# Side-chain recognition at a CHC2 zinc finger

A binder for the CHC2 zinc finger domain-containing protein from Eubacteriales faced a problem of mixed chemistry. The site, built from short strands and loops, presented aromatic rings among histidines, cysteines and charged groups. A helical partner had to cover nonpolar surface while accommodating the polar atoms beside it.

Target sequence: MTDDLASEIRRLLPAPVVFSAYGLPLNRSGFVQCPFHQGDRHASLKVYSENKTGWHCFGCGAGGSVIDFVMRYFGVDFREACSRLNEDFHLGLTDRKPTRAELSARFQARQAEEERKRAEAAAYYRAVEEHRRLLETVKALEPARDATDCIHPLYADAVKRLPYLEWWLEEHIEMGR

Starting 68-residue minibinder: SELQEILAGTRDILRVLEGMKTTLYRMISEVEDGSEEDKRLLAILEIVSRADRGFKKMRFRVLRAIAQ

Backbone model:
Amino acid sequence: MTDDLASEIRRLLPAPVVFSAYGLPLNRSGFVQCPFHQGDRHASLKVYSENKTGWHCFGCGAGGSVIDFVMRYFGVDFREACSRLNEDFHLGLTDRKPTRAELSARFQARQAEEERKRAEAAAYYRAVEEHRRLLETVKALEPARDATDCIHPLYADAVKRLPYLEWWLEEHIEMGR
Amino acid sequence: SELQEILAGTRDILRVLEGMKTTLYRMISEVEDGSEEDKRLLAILEIVSRADRGFKKMRFRVLRAIAQ
Repeated sequence: MTDDLASEIRRLLPAPVVFSAYGLPLNRSGFVQCPFHQGDRHASLKVYSENKTGWHCFGCGAGGSVIDFVMRYFGVDFREACSRLNEDFHLGLTDRKPTRAELSARFQARQAEEERKRAEAAAYYRAVEEHRRLLETVKALEPARDATDCIHPLYADAVKRLPYLEWWLEEHIEMGR
Repeated sequence: SELQEILAGTRDILRVLEGMKTTLYRMISEVEDGSEEDKRLLAILEIVSRADRGFKKMRFRVLRAIAQ
């Protein structure tokens, strides 16, 4: 099983089409009842139309690509999931042997992707460290309850920056793995 | 017992979180999928949902401790 097959499957199959085809029709907001956990009062599994995210259950935290969904839903490994998606949706994909030029391009692309992921993780880690520093600043420099006219500039800056940084960390949690 | 008080507290917190989730799902249903407001509401929903999962784990552990 090559990354080419999996990459083509992700590119060709919007997650909403896959979920609907396997009997999990989405409501107007893109949600469906999660099949992987019990007792949820809400249709808590969000299916994204953009290929980047795939799906995410707000109830249990499970998520991934369409391939991850098939693996979990049918209890099959990665190779079988790709094969099933290829067949069930008539994609006509084959697992041909790559040429030397294709192998070289794949190696360079993987190295670039690994460097990008490393840079993203480093950026996320730096944001986590900055958040910790700002919280320490707030703790160390918080003015007395009745002395608000003596606000330390570093305290004021930290209080100003924390809401955006906290939002950013939540939006980019996947960069930190 | 003190574990029973903690258990009661988790039940109360989970009730509040469920109300927040119900409100958030209703708000999401009223905005366009993929809009900026949708994205903001989904971000808030994730925060509430993580708290909800955390208190469910705590409740489970407290129930185990009581059963021993």

All structures and outcomes here were computed, with verdicts drawn from modelled interfaces rather than experiments.

In the starting model, the binder's first helix placed Glu18 against target Arg41, with a hydrogen bond to His42. Binder Lys21 also touched His42, and Tyr25 lay against target Phe31, His42 and Ser44. Asp33, in the binder's connecting loop, formed a salt bridge with target Lys46. From the second helix, Leu42, Leu45, Glu46 and Ser49 gathered around target Phe58, while Arg53 hydrogen-bonded to its backbone. Each mutant was made from, and compared with, the current lead, initially this design.

1. Replacing binder Leu42 with Tyr and Glu46 with Leu was predicted to be strongly deleterious. Leu42 had rested against target Phe31 and Phe58, and Glu46 had hydrogen-bonded to target His56. The mutant could not be placed reliably on the target. Added bulk or the lost bond could have been responsible, but the pairing did not separate them.

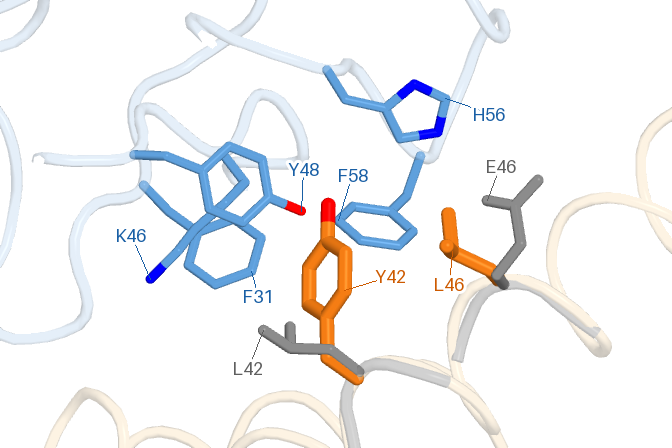
Binder Leu42 to Tyr and Glu46 to Leu are overlaid on the earlier pose near target Phe31, His56 and Phe58, with old side chains gray, new ones orange and target residues blue. These views use one predicted model apiece and draw its polar contacts as dashes; some don't hold up in repeat predictions, and the text doesn't count them.

2. Binder Glu18 to Gln, in the first helix, underperformed badly in silico. The glutamate had touched target Arg41 and hydrogen-bonded to His42, whereas the mutant gave no dependable complex. Glutamine keeps the shape but drops the charge, suggesting that a carboxylate mattered beside the arginine and histidine.

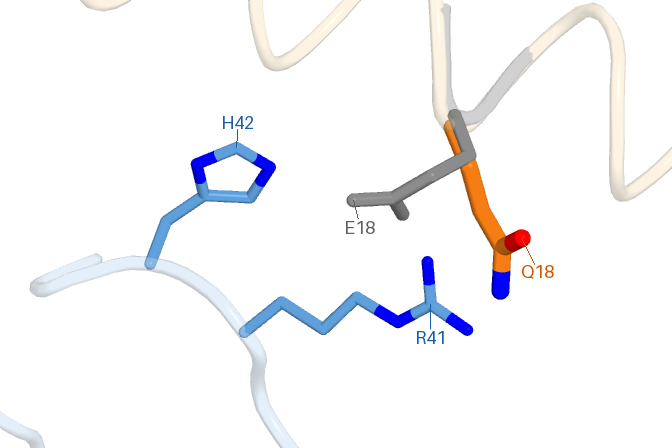
Glu18 to Gln is overlaid on the earlier pose beside target Arg41 and His42.

3. The replacement of binder Ser29 with Asn was predicted to be highly deleterious. This first-helix serine had only grazed the target's own Ser29, yet the binding mode became uncertain. So faint a contact did not explain the loss.

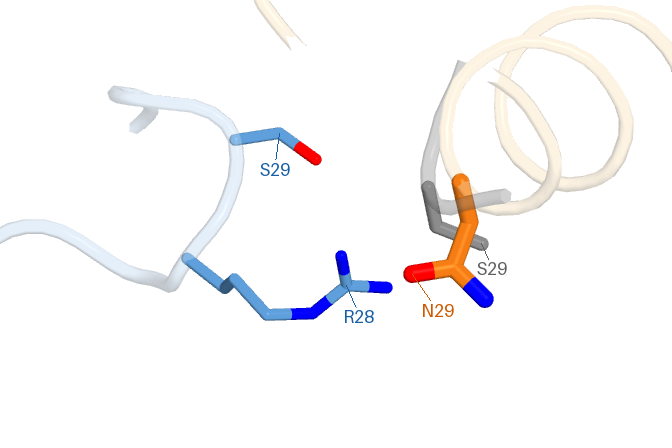
Ser29 to Asn is shown on the earlier pose near target Arg28 and Ser29.

4. With binder Leu45 changed to Tyr, the design underperformed by a wide margin in silico. The leucine had lain against target Phe58, and no trustworthy arrangement emerged for the mutant. A rigid phenol was probably too large for the space that leucine had filled.

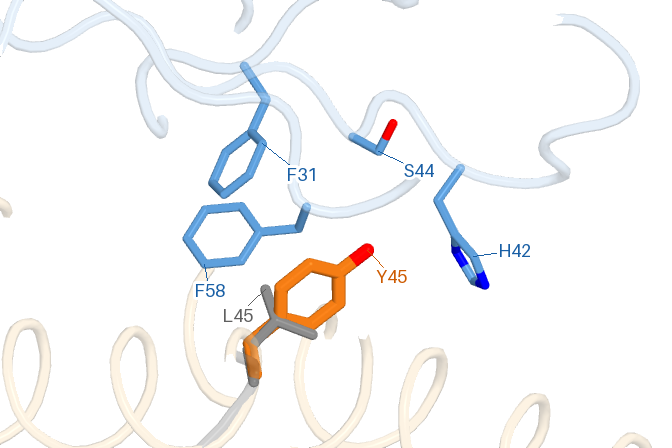
Leu45 to Tyr is superimposed on the earlier pose among target Phe31, His42, Ser44 and Phe58.

5. Binder Thr10 to Ile was predicted to be beneficial, and the mutant became the current lead. Neither side chain made lasting contact with the target, but further along the first helix, binder Thr22 gained a hydrogen bond to target His42. The more hydrophobic isoleucine may have acted indirectly, by adjusting how the binder's helices sat together.

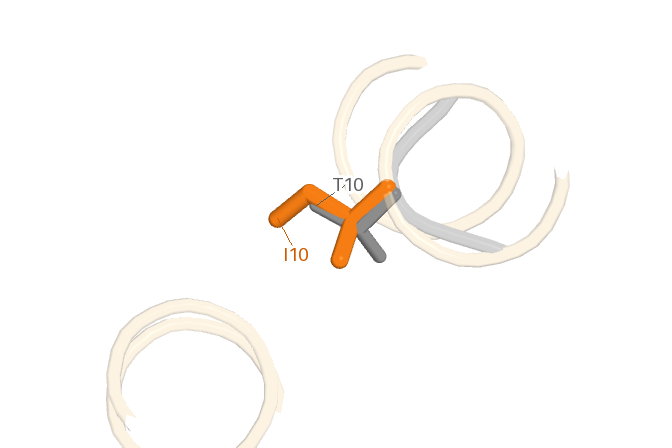
Thr10 to Ile is shown with the old binder laid onto the new pose and no target residue close enough to draw.

6. Changing binder Ser49 to Phe gave a mutant that underperformed severely in silico. The serine had sat against target Phe58, and its replacement left the complex poorly defined. Two phenyl rings can pair favorably, but this position apparently lacked the room.

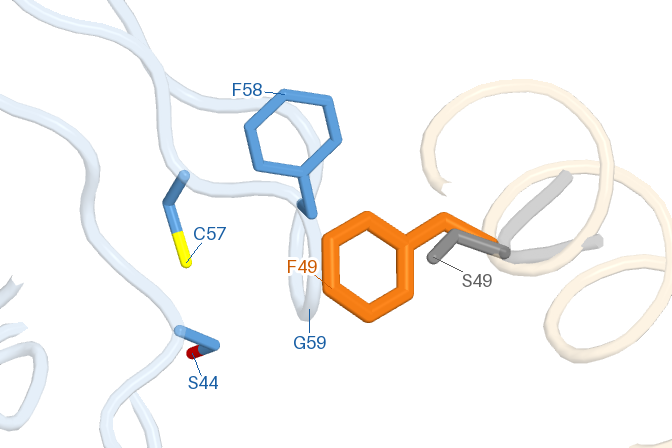
Ser49 to Phe is overlaid on the earlier pose near target Ser44, Cys57, Phe58 and Gly59.

7. Binder Leu42 to Phe was predicted to be strongly deleterious. Leucine's contacts with target Phe31 and Phe58 gave way to an unreliable model. Since phenylalanine is also nonpolar, size or shape was the likelier obstacle.

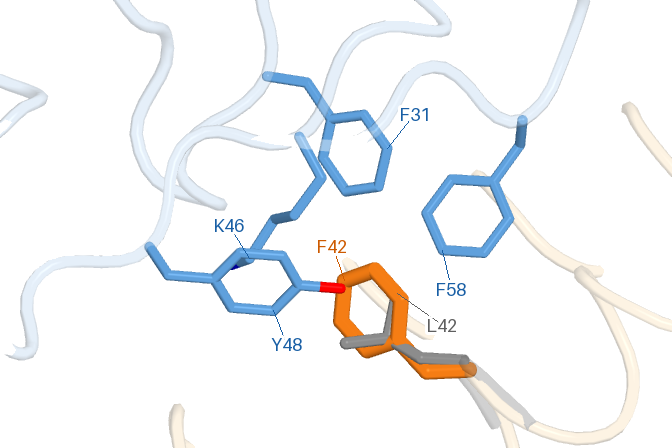
Leu42 to Phe is placed on the earlier pose near target Phe31, Lys46, Tyr48 and Phe58.

8. Binder Leu42 to Arg underperformed greatly in silico. No credible placement was found with a long cation at the position facing target Phe31 and Phe58. Tyrosine, phenylalanine and arginine are all larger than leucine, consistent with a space suited to a compact aliphatic group.

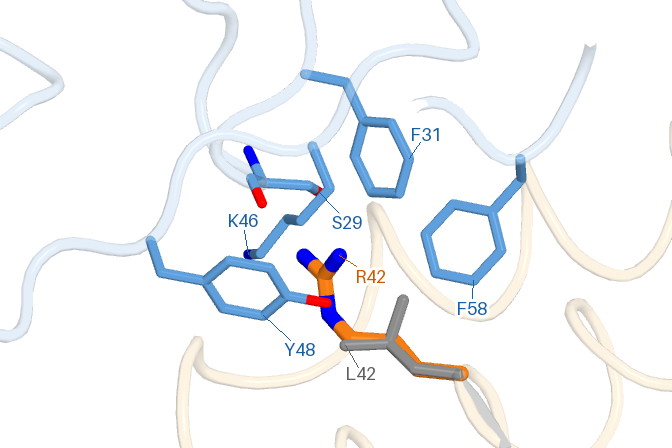
Leu42 to Arg is placed on the earlier pose near target Phe31, Lys46, Tyr48 and Phe58.

9. For binder Glu46 to Ile, the predicted effect was sharply deleterious. Glutamate had both touched target Phe58 and hydrogen-bonded to His56, and the mutant had no well-defined docking. Isoleucine offers nonpolar surface but nothing to pair with an imidazole, which plausibly accounted for the loss.

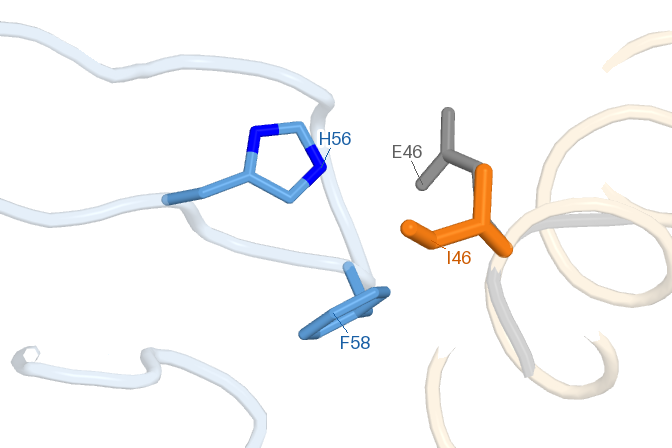
Glu46 to Ile is overlaid on the earlier pose beside target His56 and Phe58.

10. Binder Asp38 to Ser outperformed the current lead in silico and was carried forward with Ile10. The aspartate, early in the second helix, had only brushed target Lys46, and serine made no persistent contact. The contacts did not explain the gain, though this particular charge was evidently dispensable.

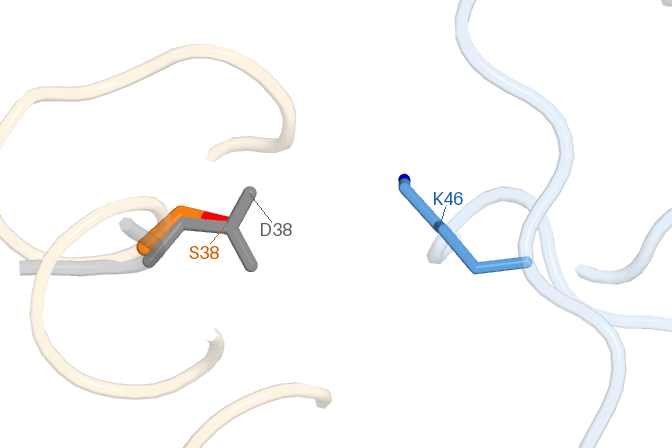
Asp38 to Ser is shown near target Lys46.

11. Together, binder Arg11 to Ile and Asp33 to Glu were predicted to be highly deleterious. Arg11 had no regular partner on the target, whereas Asp33 had touched target Ser29 and formed the salt bridge with Lys46. The mutant's placement was unresolved. An extra methylene may have misaligned the carboxylate, but neither replacement was tested alone.

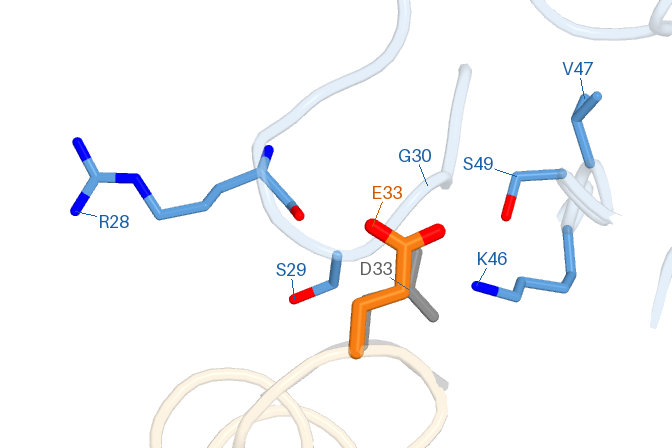
Asp33 to Glu is overlaid on the earlier pose near target Arg28, Ser29, Gly30 and Lys46.

12. Shortening binder Ile28 to Ala caused the design to underperform heavily in silico. Isoleucine had lightly touched target Ser29 and Phe31, and alanine retained only the first contact. Elsewhere, binder Ser49 gained a hydrogen bond to the backbone of target Phe58, while Arg53 lost contact with target Gly59. Removing bulk from the first helix may have shifted the seating of the second.

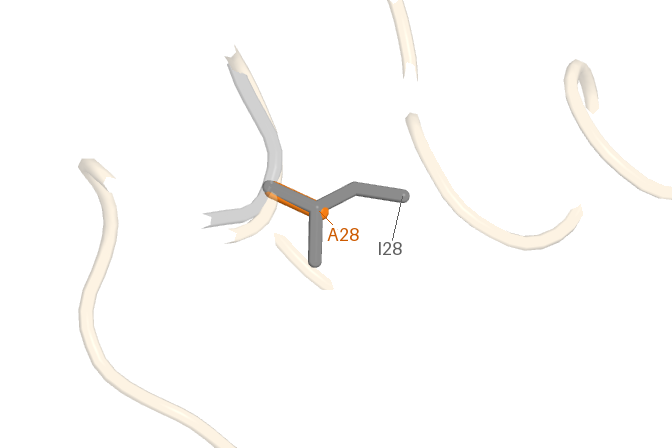
Ile28 to Ala is shown with the old binder laid onto the new pose and no target residue within drawing range.

13. Binder Gly19 to Pro, combined with Phe60 to Lys, was predicted to be beneficial, and both joined Ile10 and Ser38 in the current lead. Neither position engaged the target consistently, before or after. Proline can bend a helix and lysine suits an exposed surface, so an effect on the binder's shape was conceivable. Neither replacement could be credited individually.

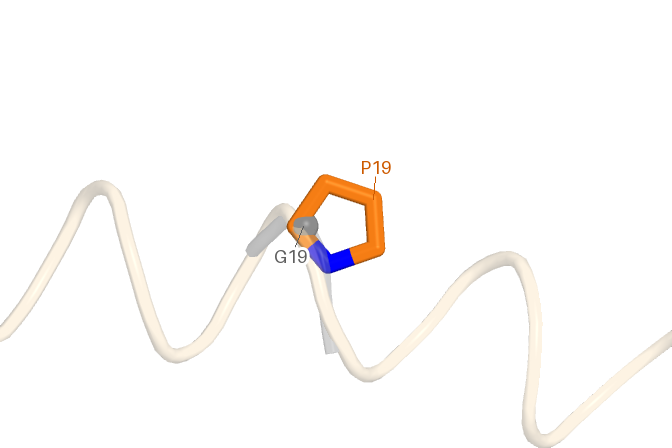
Gly19 to Pro is shown with no target residue near enough to draw.

14. The predicted effect of binder Lys39 to Arg was neutral, and lysine was retained. Lysine had formed a salt bridge from the second helix to target Glu50, while arginine found no stable partner. That ion pair apparently contributed little, as is common where water competes for the charges.

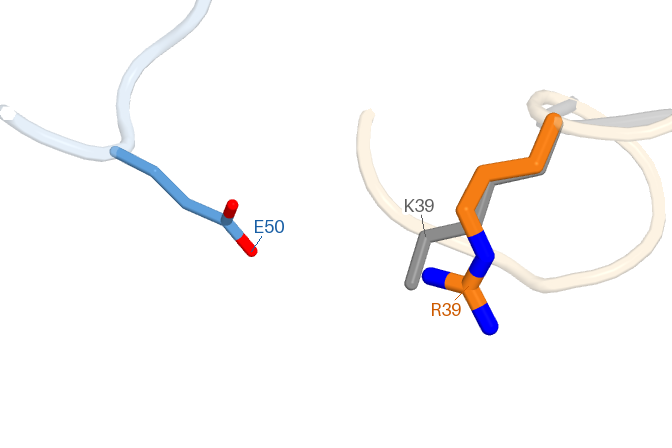
Lys39 to Arg is shown near target Glu50.

15. Binder Glu46 to Leu, this time alone, underperformed substantially in silico. Leucine still touched target His56 and Phe58 but could not hydrogen-bond to the histidine. Binder Glu18 also lost its bond to target His42, and Arg53 its contact with target Gly59. As with isoleucine, nonpolar surface seemed a poor substitute for the carboxylate.

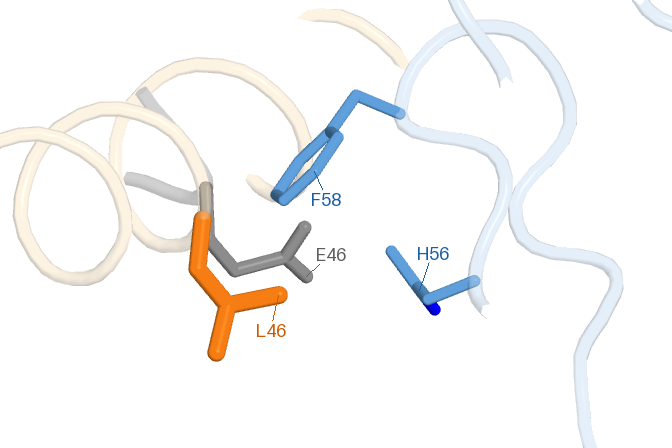
Glu46 to Leu is shown beside target His56 and Phe58.

16. The pair of binder Lys21 to Arg and Glu46 to Thr was predicted to be strongly deleterious. Lys21 had barely reached target His42, whereas arginine hydrogen-bonded to the backbone of target Phe58, as did binder Ser49. Thr46 touched target Glu170 instead of His56 and Phe58, and binder Glu18 lost its bond to His42. These changes suggested a displaced binder. Blame could not be divided, although every mutant lacking Glu46 had fared poorly.

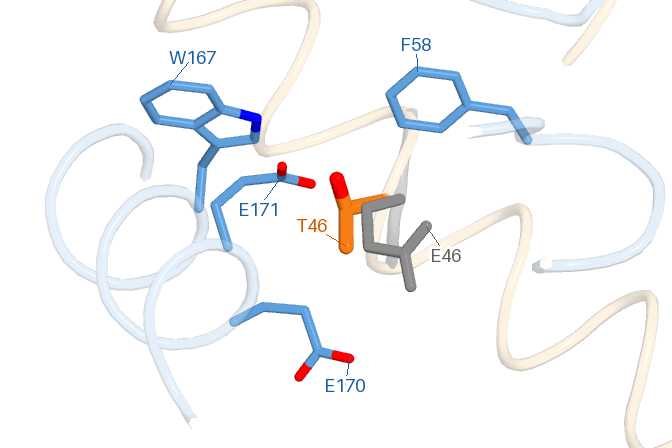
Glu46 to Thr is shown with the old binder laid onto the new pose, near target Phe58, Trp167, Glu170 and Glu171.

17. Binder Thr22 to Val underperformed in silico, and threonine was kept. Threonine had lain against target His42 and hydrogen-bonded to it, while valine kept no steady contact. The two are nearly alike in shape, which pointed to the hydroxyl as the useful feature.

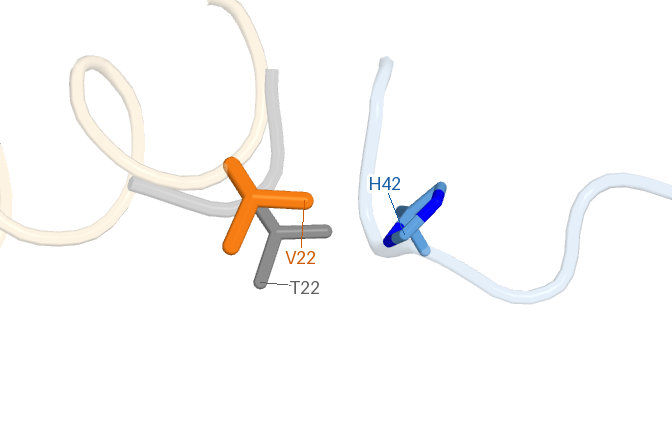
Thr22 to Val is shown beside target His42.

The best design was mutant 13, carrying Thr10 to Ile, Gly19 to Pro, Asp38 to Ser and Phe60 to Lys. It far outperformed the starting design in silico and had a confidently predicted interface, although none of these four residues made steady contact with the target.

Final sequence: SELQEILAGIRDILRVLEPMKTTLYRMISEVEDGSEESKRLLAILEIVSRADRGFKKMRKRVLRAIAQ

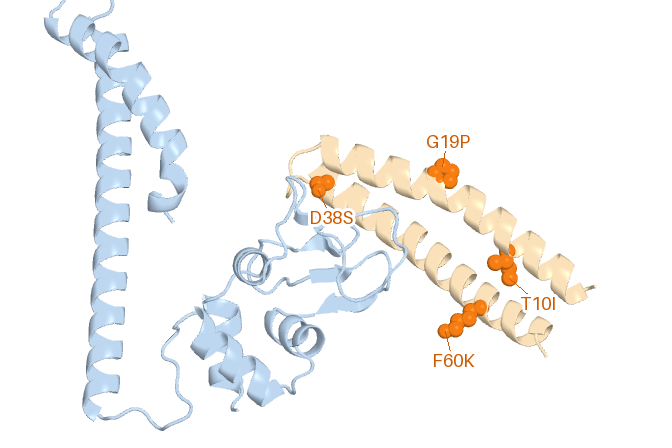
The final complex is shown with the target pale blue, the binder pale orange and the side chains that differ from the start as orange spheres.

The predictions favored a close fit around target Phe31 and Phe58: compact aliphatic side chains at binder positions 42 and 45, a small one at 49, and the bulk of Ile28 preserved. At the polar edges, they favored carboxylates at binder 18 and 46, facing target His42 and His56, and a hydroxyl at 22, also facing His42. Binder Tyr25 against target Phe31, Asp33 paired with target Lys46, and Arg53 along the target's 58–61 segment completed the modelled interface, though none was varied alone. The salt bridge from binder Lys39 appeared optional. The changes to avoid were larger side chains at binder 42, 45 or 49, asparagine at 29, and loss of the groups that paired with the histidines. The predicted gains came from outside the main contacts, with that core left intact.